# Side-chain replacements in a minibinder against a MoaD/ThiS family protein

The binder covered a surface made of several strands, a short helical stretch and the C-terminal tail of a MoaD/ThiS family protein from Chloroflexota. Exposed isoleucine, phenylalanine and proline side chains formed a nonpolar patch there, alongside arginines and serines suited to polar partners.

Target sequence: MATVRIPSPLRRYTNGQSKVESSGASVNEIIESLEAQYPGVKARLCDDSGQIKRYVNVFVNDEEIRTLQGGDTPVGDKDEVSIIPAMAGGQS

Starting binder, 84 residues: NNSFYFLDLEALMKEFEKAYQEAKKEKSLLKKFLAFTKIDERFQEAVKEYLKENPGDEKKVEKYRKKFEEEELRSYKEIFSALQ

This is the structural model for those sequences.
């Protein structure tokens, strides 16, 4: 399972945890597994079509996934996924 | 294994305010996030211990927690806005 670093605005969904474990072979699968564990978290990360919101930056280790394969970016058991929201108040 | 022991809420929060302000100076989005995350983990542990001795201060602690969260989010928004 990969380690996922949870940003502070989402920690209310993860029982206050800043790090959680999640299974999946890609970033999209990691997010689906997070949602299964912590209902409500995916709606904060993805739009209605299932695409990661443009104001959400996701890193696999130290590489931002939009420079890689986006949601299809491979994730291994030793990888660290960091979710970083740049949310603007009132914008959607 | 050295830990900070604070008997006064204001002194405790002043030390965390300094730490958050230093993390805001980081220009790398990922490094900034990792720095804020470490500070927040220390903050949660310290306030948990503080509240054991000072249970009446829970509302005051919550106000500081929300303040620091808003400052962190504003710091990310500033980096994102600079990229546009």
């Amino acid at each position: 399972m990969a380690t996922v670093r949870i940003p502070s605005p989402l920690r209310r969904y993860t029982n206050g945890q800043s790090k959680v474990e999640s299974s999946g072979a890609s970033v999209n699968e990691i997010i689906e597994s997070l949602e299964a564990q912590y209902p409500g978290v995916k709606a904060r990360l993805c739009d209605d079509s299932g695409q990661i919101k443009r104001y959400v930056n996701v890193f696999v280790n130290d590489e931002e996934i939009r420079t890689l394969q986006g949601g299809d970016t491979p994730v291994g058991d030793k990888d660290e996924v960091s979710i970083i929201p740049a949310m603007a108040g009132g914008q959607s | 294994n050295n830990s900070f022991y604070f008997l006064d809420l204001e002194a405790l929060m002043k030390e965390f305010e300094k730490a958050y302000q230093e993390a805001k100076k980081e220009k790398s989005l990922l490094k900034k996030f990792l720095a804020f995350t470490k500070i927040d983990e220390r903050f949660q542990e310290a306030v948990k211990e503080y509240l054991k001795e000072n249970p009446g201060d829970e509302k005051k602690v919550e106000k500081y927690r929300k303040k620091f969260e808003e400052e962190e989010l504003r710091s990310y928004k500033e980096i994102f806005s600079a990229l546009q």

All structures and outcomes here came from predictions of the interface, and no affinity was measured.

The binder met the target with its second and third helices. Each design below applied the binder replacements in its heading to the working design, meaning the best one up to that point.

## Design 1: isoleucine in place of Phe33, threonine in place of Glu41

In the binder's second helix, Phe33 lay against target Arg5, Pro7, Ser82 and Ile84, while Glu41 hydrogen-bonded to target Ser18. Predicted binding under these replacements was impaired, and the starting sequence remained the working design.

The variant could not be placed reliably, leaving its contacts unknown. Isoleucine may have covered the patch less fully than a flat ring, though the shorter threonine could also have contributed.

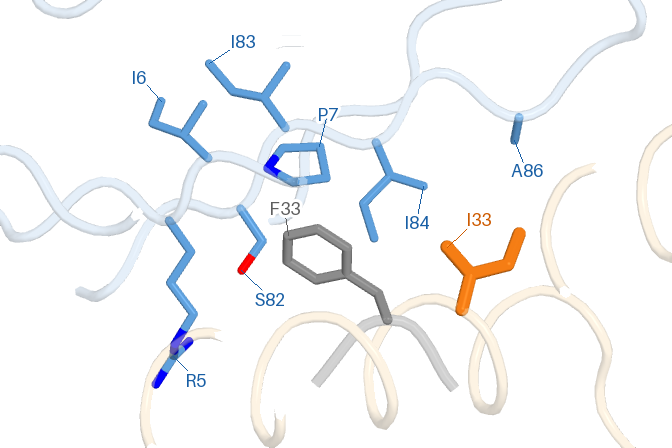
Isoleucine in place of Phe33, with the old side chain gray, the new one orange, and target residues including Arg5, Pro7 and Ile84 blue. Here and below, any dashes link polar atoms that lie close in one sampled model; the description keeps to bonds found in a majority of the models.

## Design 2: isoleucine in place of Phe33, tryptophan in place of Asp40

Phe33 covered the target's nonpolar patch, and Asp40, two turns along the helix, formed a salt bridge with target Arg11. For this pair, predicted binding was much lower.

No dependable complex emerged. The loss exceeded that of design 1, which shared Ile33, suggesting that Trp40 was more costly than Thr41 in this setting.

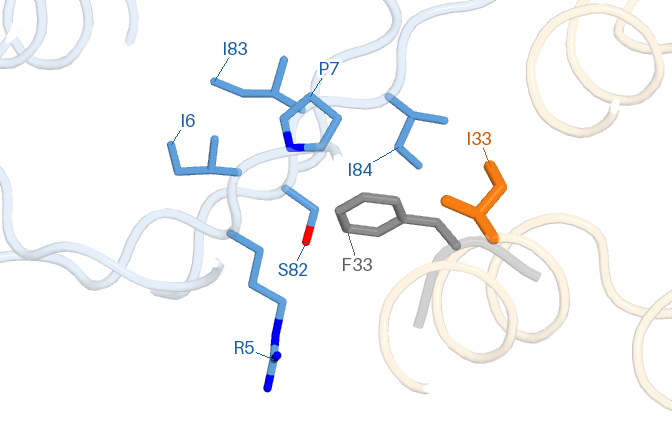
Isoleucine in place of Phe33, overlaid on the earlier pose beside target Arg5, Pro7 and Ile84.

## Design 3: tyrosine in place of Leu30, asparagine in place of Glu72

Leu30 in the second helix touched target Phe59 and Asp62, and Glu72 in the third hydrogen-bonded to target Ser8. Relative to the working design, these replacements greatly weakened the modelled association.

The new contacts were uncertain. Tyrosine may have crowded the leucine's site, or neutral asparagine may have suited the serine less well than an acid.

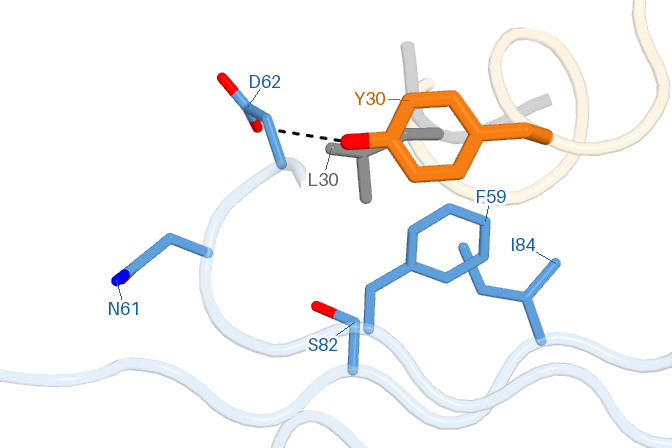
Tyrosine in place of Leu30, near target Phe59, Asn61 and Asp62.

## Design 4: tyrosine in place of Thr37, glutamate in place of Asp40

Both original residues engaged target Arg11 from the second helix, Thr37 by a hydrogen bond and Asp40 by a salt bridge. Computed binding under this pair was impaired.

The model gave no trustworthy arrangement. Since glutamate kept the negative charge, its extra length or the tyrosine's bulk seemed the likelier difficulty.

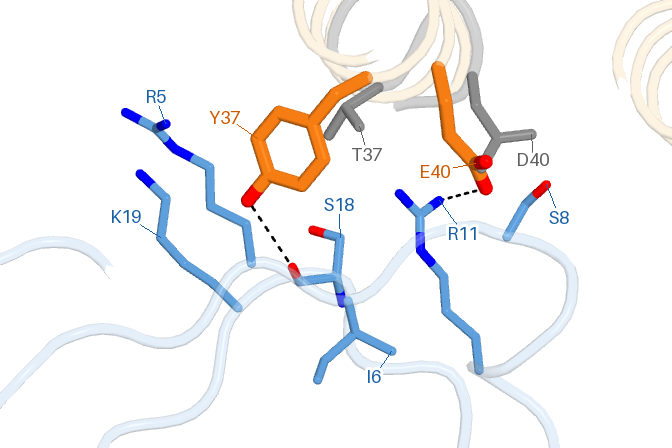
Tyrosine in place of Thr37 and glutamate in place of Asp40, near target Ser8, Arg11 and Ser18.

## Design 5: methionine in place of Phe80, proline in place of Leu83

Phe80, at the end of the third helix, rested against target Tyr55 and Ala86. Leu83, in the following loop, had no consistent partner. For this pair, predicted binding was higher, and both replacements entered the working design.

Met80 kept the ring's partners and added target Asn57. Elsewhere, binder Leu29 reached target Phe59, and binder Glu69 took over from Glu72 in bonding to target Ser8. Flexible methionine may have eased the fit, but proline could have helped by restricting the loop.

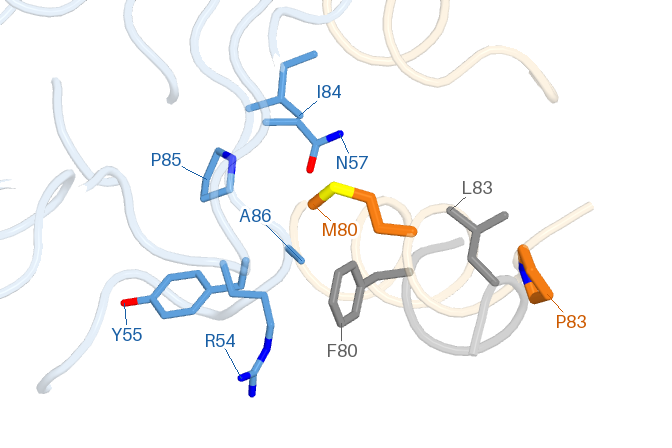
Methionine in place of Phe80 and proline in place of Leu83, with target Tyr55, Asn57 and Ala86.

## Design 6: tyrosine in place of Leu73, isoleucine in place of Lys77

Both third-helix residues touched target Met87, and Leu73 also met target Pro9. Relative to the working design, the pair sharply weakened the predicted association.

The binder's position was unresolved. A larger ring and a beta-branched side chain on successive turns may have fitted poorly against the target's tail.

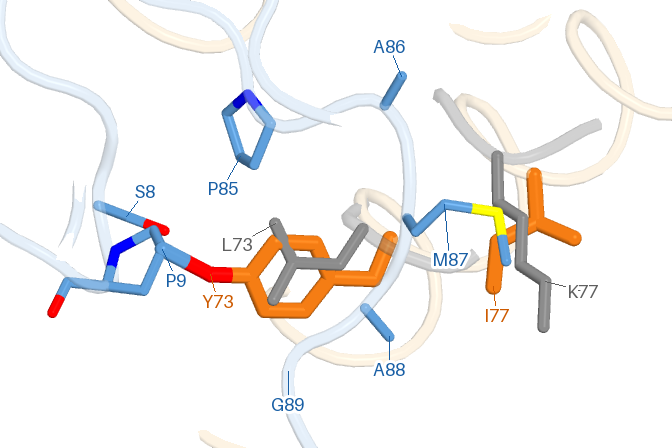
Tyrosine in place of Leu73 and isoleucine in place of Lys77, near target Pro9 and Met87.

## Design 7: threonine in place of Asp40, glutamine in place of Arg65, phenylalanine in place of Tyr76

Asp40 paired with target Arg11. In the third helix, Arg65 had no lasting contact, while Tyr76 lay over target Ile84 and Pro85. Predicted binding under these replacements was severely impaired.

No reliable structure separated their effects. Removing the acid beside target Arg11 and removing the tyrosine hydroxyl were both plausible costs.

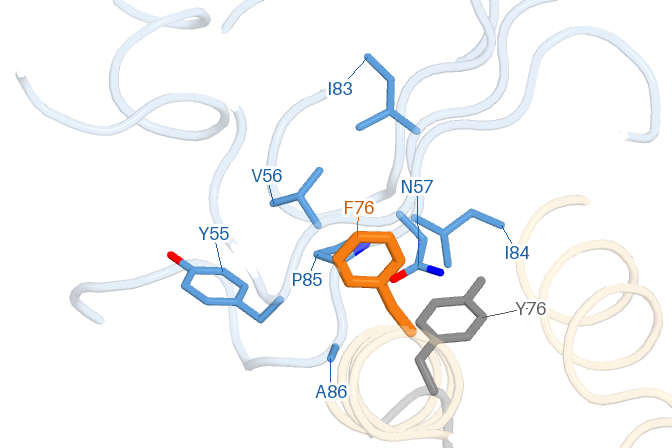
Phenylalanine in place of Tyr76, overlaid on the earlier pose beside target Ile84 and Pro85.

## Design 8: methionine in place of Phe33, leucine in place of Glu72

Phe33 still covered target Pro7 and Ile84, whereas Glu72 now only grazed target Ser8. For this pair, computed binding was far lower.

Contacts could not be assigned. Methionine offered nonpolar surface without a rigid aromatic face, and leucine offered the serine no side-chain hydrogen bond, so either could have mattered.

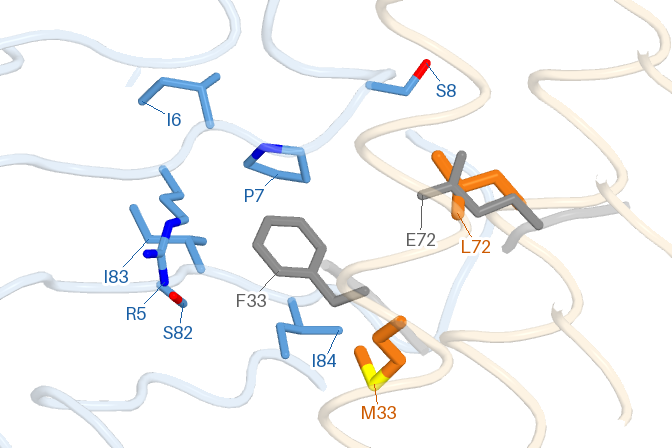
Methionine in place of Phe33 and leucine in place of Glu72, overlaid on the earlier pose near target Pro7, Ser8 and Ile84.

## Design 9: methionine in place of Phe33, valine in place of Glu69

Phe33 occupied the nonpolar patch, and Glu69 in the third helix hydrogen-bonded to target Ser8. These replacements greatly weakened the expected association relative to the working design.

The geometry was uncertain. A second loss with Met33 cast suspicion on it, but each design had also removed an acid near target Ser8.

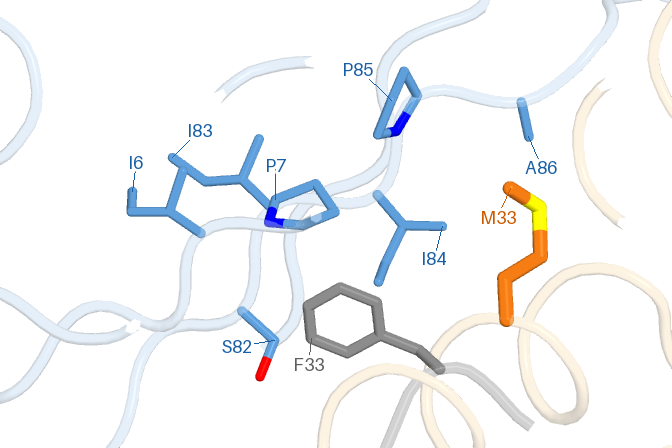
Methionine in place of Phe33, near target Pro7, Ser82 and Ile84.

## Design 10: methionine in place of Leu29, histidine in place of Asp40

Leu29 in the second helix nestled against target Asn57, Phe59 and Ile84, and Asp40 paired with target Arg11. Modelled binding under this pair was heavily impaired.

No convincing placement emerged. Largely neutral histidine probably could not sustain the salt bridge, and methionine may have fitted less snugly than branched leucine.

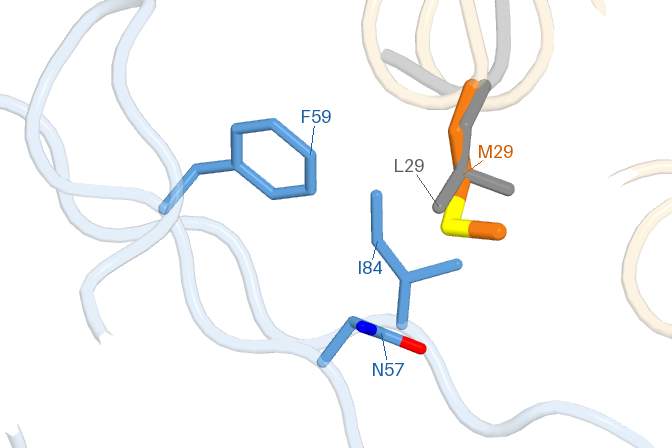
Methionine in place of Leu29, near target Asn57, Phe59 and Ile84.

## Design 11: serine in place of Thr37, arginine in place of Asp40

Thr37 and Asp40 were the second helix's polar partners for target Arg11. For these replacements, predicted binding was much lower.

Although the complex was poorly defined, repulsion between the new arginine and the target's was a reasonable inference. The loss of threonine's methyl group could not be judged separately.

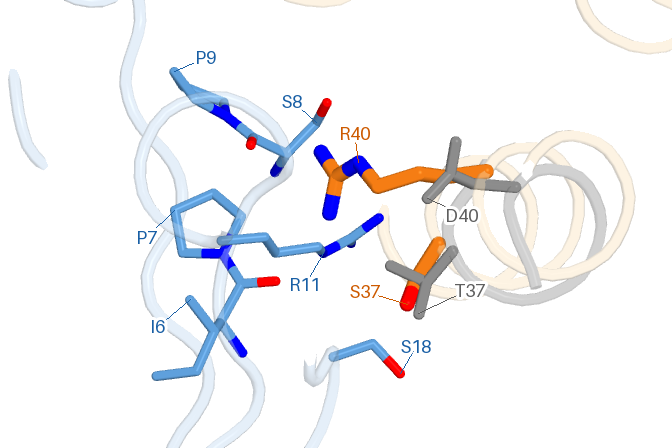
Serine in place of Thr37 and arginine in place of Asp40, overlaid on the earlier pose near target Arg11 and Ser18.

## Design 12: arginine in place of Glu71, glutamate in place of Lys77

In the third helix, Glu71 had no regular target partner, while Lys77 leaned on target Met87. Relative to the working design, the two charge reversals greatly weakened the computed association.

No firm contacts explained this. Glutamate's shorter hydrocarbon stretch may have offered the methionine less surface than lysine's.

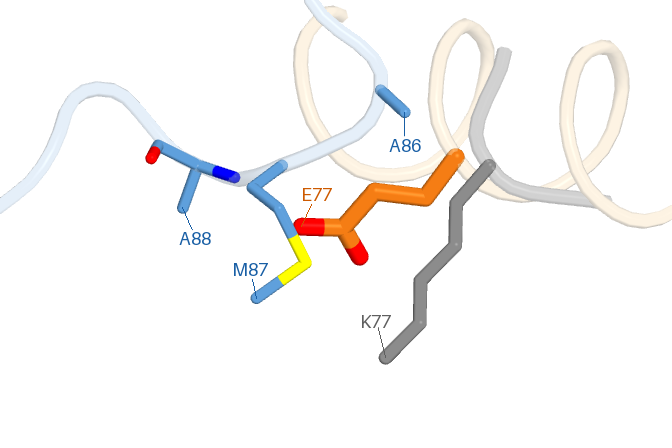
Glutamate in place of Lys77, overlaid on the earlier pose beside target Ala86, Met87 and Ala88.

## Design 13: threonine in place of Glu41, leucine in place of Glu69

Glu41 hydrogen-bonded to target Ser18, and Glu69 to target Ser8. Predicted binding under this pair was severely impaired.

The binder found no reliable position. Threonine may have been too short and leucine lacked a polar group, so both helices may have lost a bond to serine.

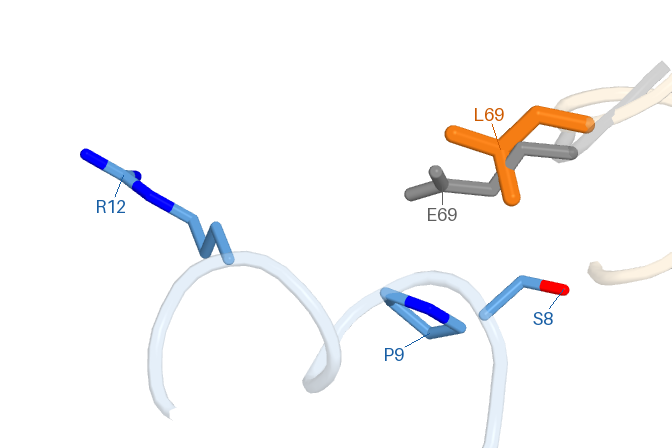
Leucine in place of Glu69, near target Ser8, Pro9 and Arg12.

## Design 14: aspartate in place of Glu41, glutamate in place of Ser75

Glu41 both rested against and bonded to target Ser18. Ser75 in the third helix made no persistent contact. For this pair, modelled binding was far lower.

The resulting interface was unclear. Aspartate kept the charge but may have lacked the reach, and an indirect effect of Glu75 remained possible.

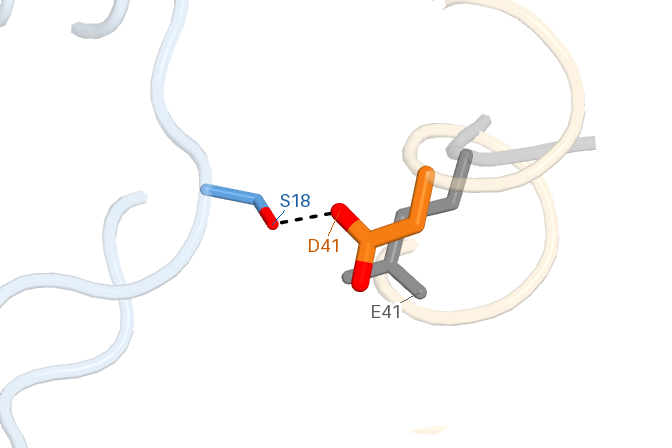
Aspartate in place of Glu41, beside target Ser18.

## Design 15: asparagine in place of Phe33, alanine in place of Leu34, isoleucine in place of Lys77

Phe33 covered the nonpolar patch, neighboring Leu34 touched target Arg5, and Lys77 met target Met87. Relative to the working design, these replacements sharply weakened the predicted association.

No dependable contacts emerged. Asparagine and alanine probably stripped useful nonpolar surface from the second helix, though Ile77 had also accompanied the loss in design 6.

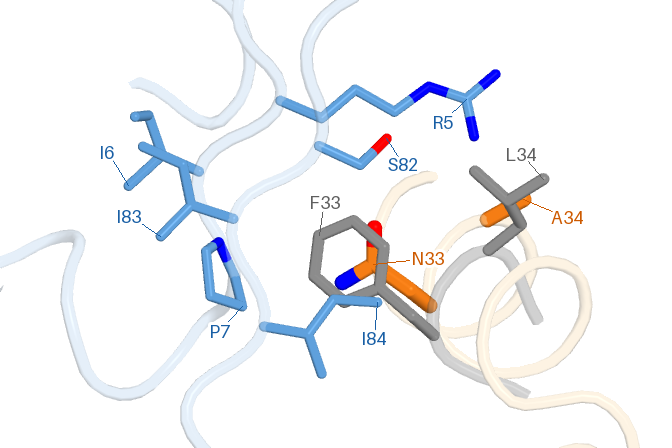
Asparagine in place of Phe33 and alanine in place of Leu34, near target Arg5, Pro7 and Ile84.

## Design 16: tyrosine in place of Phe33, aspartate in place of Arg65

Phe33 sat among target Arg5, Pro7, Ser82 and Ile84, while Arg65 had no stable target partner. Computed binding under this pair was greatly impaired.

The arrangement remained uncertain. The patch may have had no room for an added hydroxyl, or aspartate may have disturbed the binder's third helix.

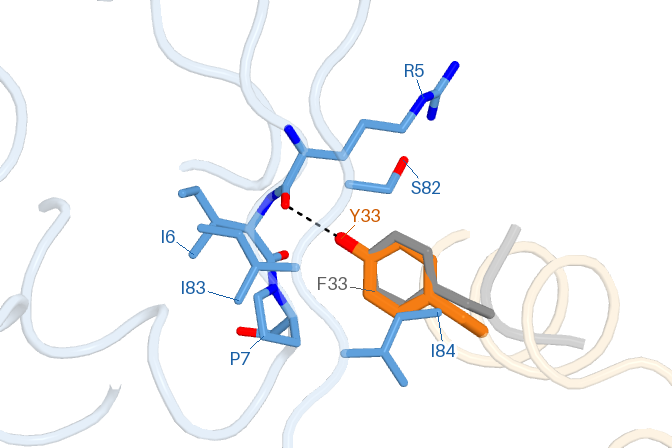
Tyrosine in place of Phe33, near target Arg5, Pro7, Ser82 and Ile84.

## Design 17: aspartate in place of Glu72, phenylalanine in place of Met80, leucine in place of Ala82

Glu72 only brushed target Ser8, and Met80 touched target Tyr55, Asn57 and Ala86. Ala82, in the binder's terminal loop, had no consistent partner. For these replacements, predicted binding was much higher, and all three entered the working design.

The binder shifted on the target. Asp72 hydrogen-bonded to target Ser8, which binder Glu69 released, and formed a salt bridge with target Arg11. The restored Phe80 met target Ile84 and Ala86 and made a backbone-to-backbone hydrogen bond with target Met87. Leu82 lay along target Pro85, Ala86 and Met87.

In the second helix, Asp40 settled against target Arg11 and bonded to target Ser18, while Glu41 left that serine for a salt bridge with target Arg5. The gain plausibly came from a well-placed short acid and fuller coverage of the target's tail, though no replacement was tested alone.

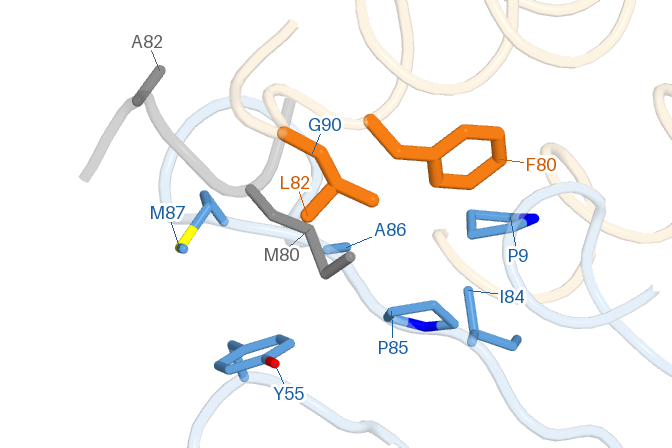
Phenylalanine in place of Met80 and leucine in place of Ala82, with the old binder overlaid on the new pose near target Ile84, Pro85, Ala86 and Met87.

## Design 18: tyrosine in place of Lys32, threonine in place of Ser81

Lys32 in the second helix skimmed target Gly89 and Gly90, and Ser81 in the terminal loop lightly touched target Met87 and Gly90. Relative to the working design, this pair greatly weakened the modelled association and was dropped.

The variant had no reliable placement, and such faint original contacts did little to explain the loss. Either larger side chain might have crowded the target's tail.

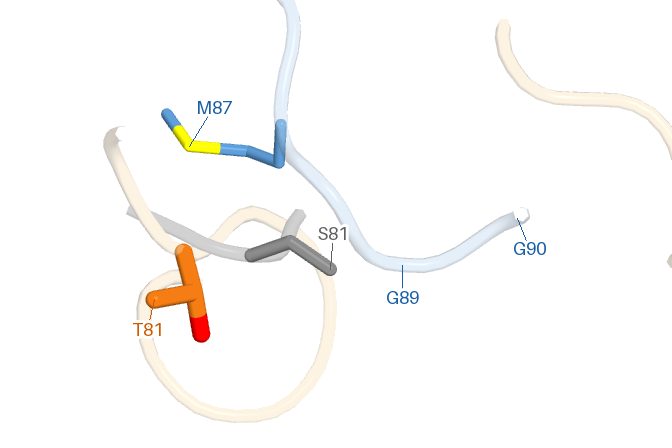
Threonine in place of Ser81, near target Met87, Gly89 and Gly90.

## Design 19: tyrosine in place of Asp40, histidine in place of Gln44

Asp40 formed a salt bridge with target Arg11 and a hydrogen bond with target Ser18. Gln44, a turn further along, just reached target Gly16. Predicted binding under this pair was improved, and both replacements were kept.

Tyr40 lay against target Arg11 and Ser18 and hydrogen-bonded to the backbone of target Gly16. Binder Glu41 regained its bond to target Ser18. His44 made no lasting contact, so tyrosine seemed the likelier contributor, although it was not isolated. Earlier designs that replaced Asp40 had all fared worse, but with Asp72 now paired to target Arg11, the acid at position 40 may have become dispensable.

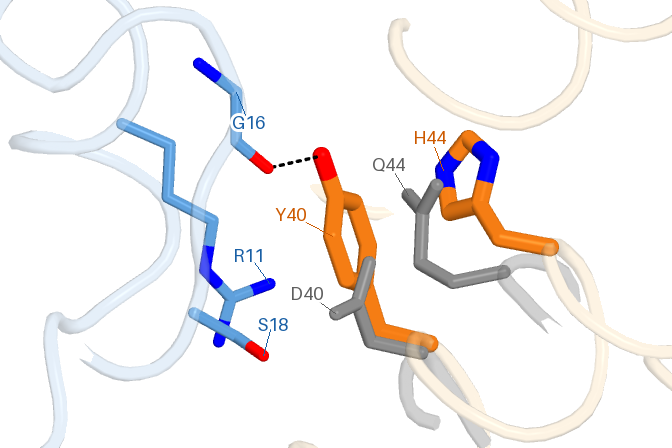
Tyrosine in place of Asp40 and histidine in place of Gln44, near target Arg11, Gly16 and Ser18.

## The resulting binder

Design 19 was the best overall, with a confidently modelled interface and predicted binding far better than at the start. It carried Tyr40, His44, Asp72, Leu82 and Pro83, and position 80 had returned to phenylalanine.

Final sequence: NNSFYFLDLEALMKEFEKAYQEAKKEKSLLKKFLAFTKIYERFHEAVKEYLKENPGDEKKVEKYRKKFEEEDLRSYKEIFSLPQ

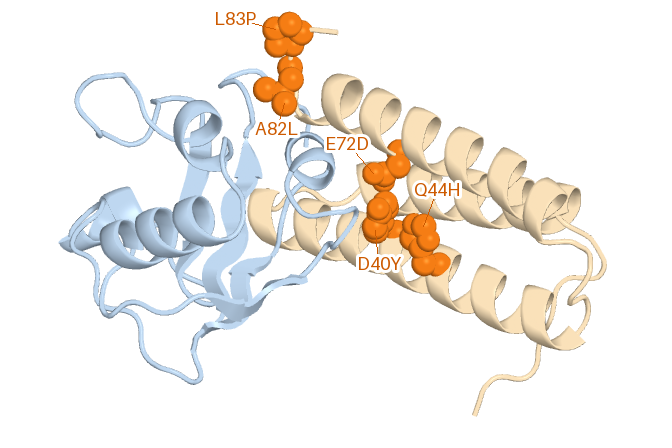
The whole final complex, with the target pale blue, the binder pale orange, and side chains that differ from the start as orange spheres.

## What the predictions favored for this target

Over the target's strands, the predictions favored nonpolar binder side chains: Leu29 and Leu30 at target Phe59, Leu34 at target Arg5, and Phe33 across target Pro7 and Ile84. Every design that replaced Phe33 fared worse, although each also carried another change. Binder Leu73 and Tyr76 extended this coverage to target Pro9, with Tyr76 also bonding to the backbone of target Pro85.

On the polar side, they favored an acidic partner for target Arg11 and hydrogen bonds to target Ser8 and Ser18, finally supplied by binder Asp72 and Glu41. In that setting, tyrosine suited position 40. Along the target's tail, they favored nonpolar Phe80 and Leu82 flanking a small Ser81, which bonded to the backbone of target Gly90.

The predictions argued against altering the ring at binder position 33, facing target Arg11 with a positive charge or no acid, shortening binder Glu41, and adding bulk at binder positions 30, 32, 73 or 81. Because the replacements came in groups, these cautions applied most firmly to the combinations tried.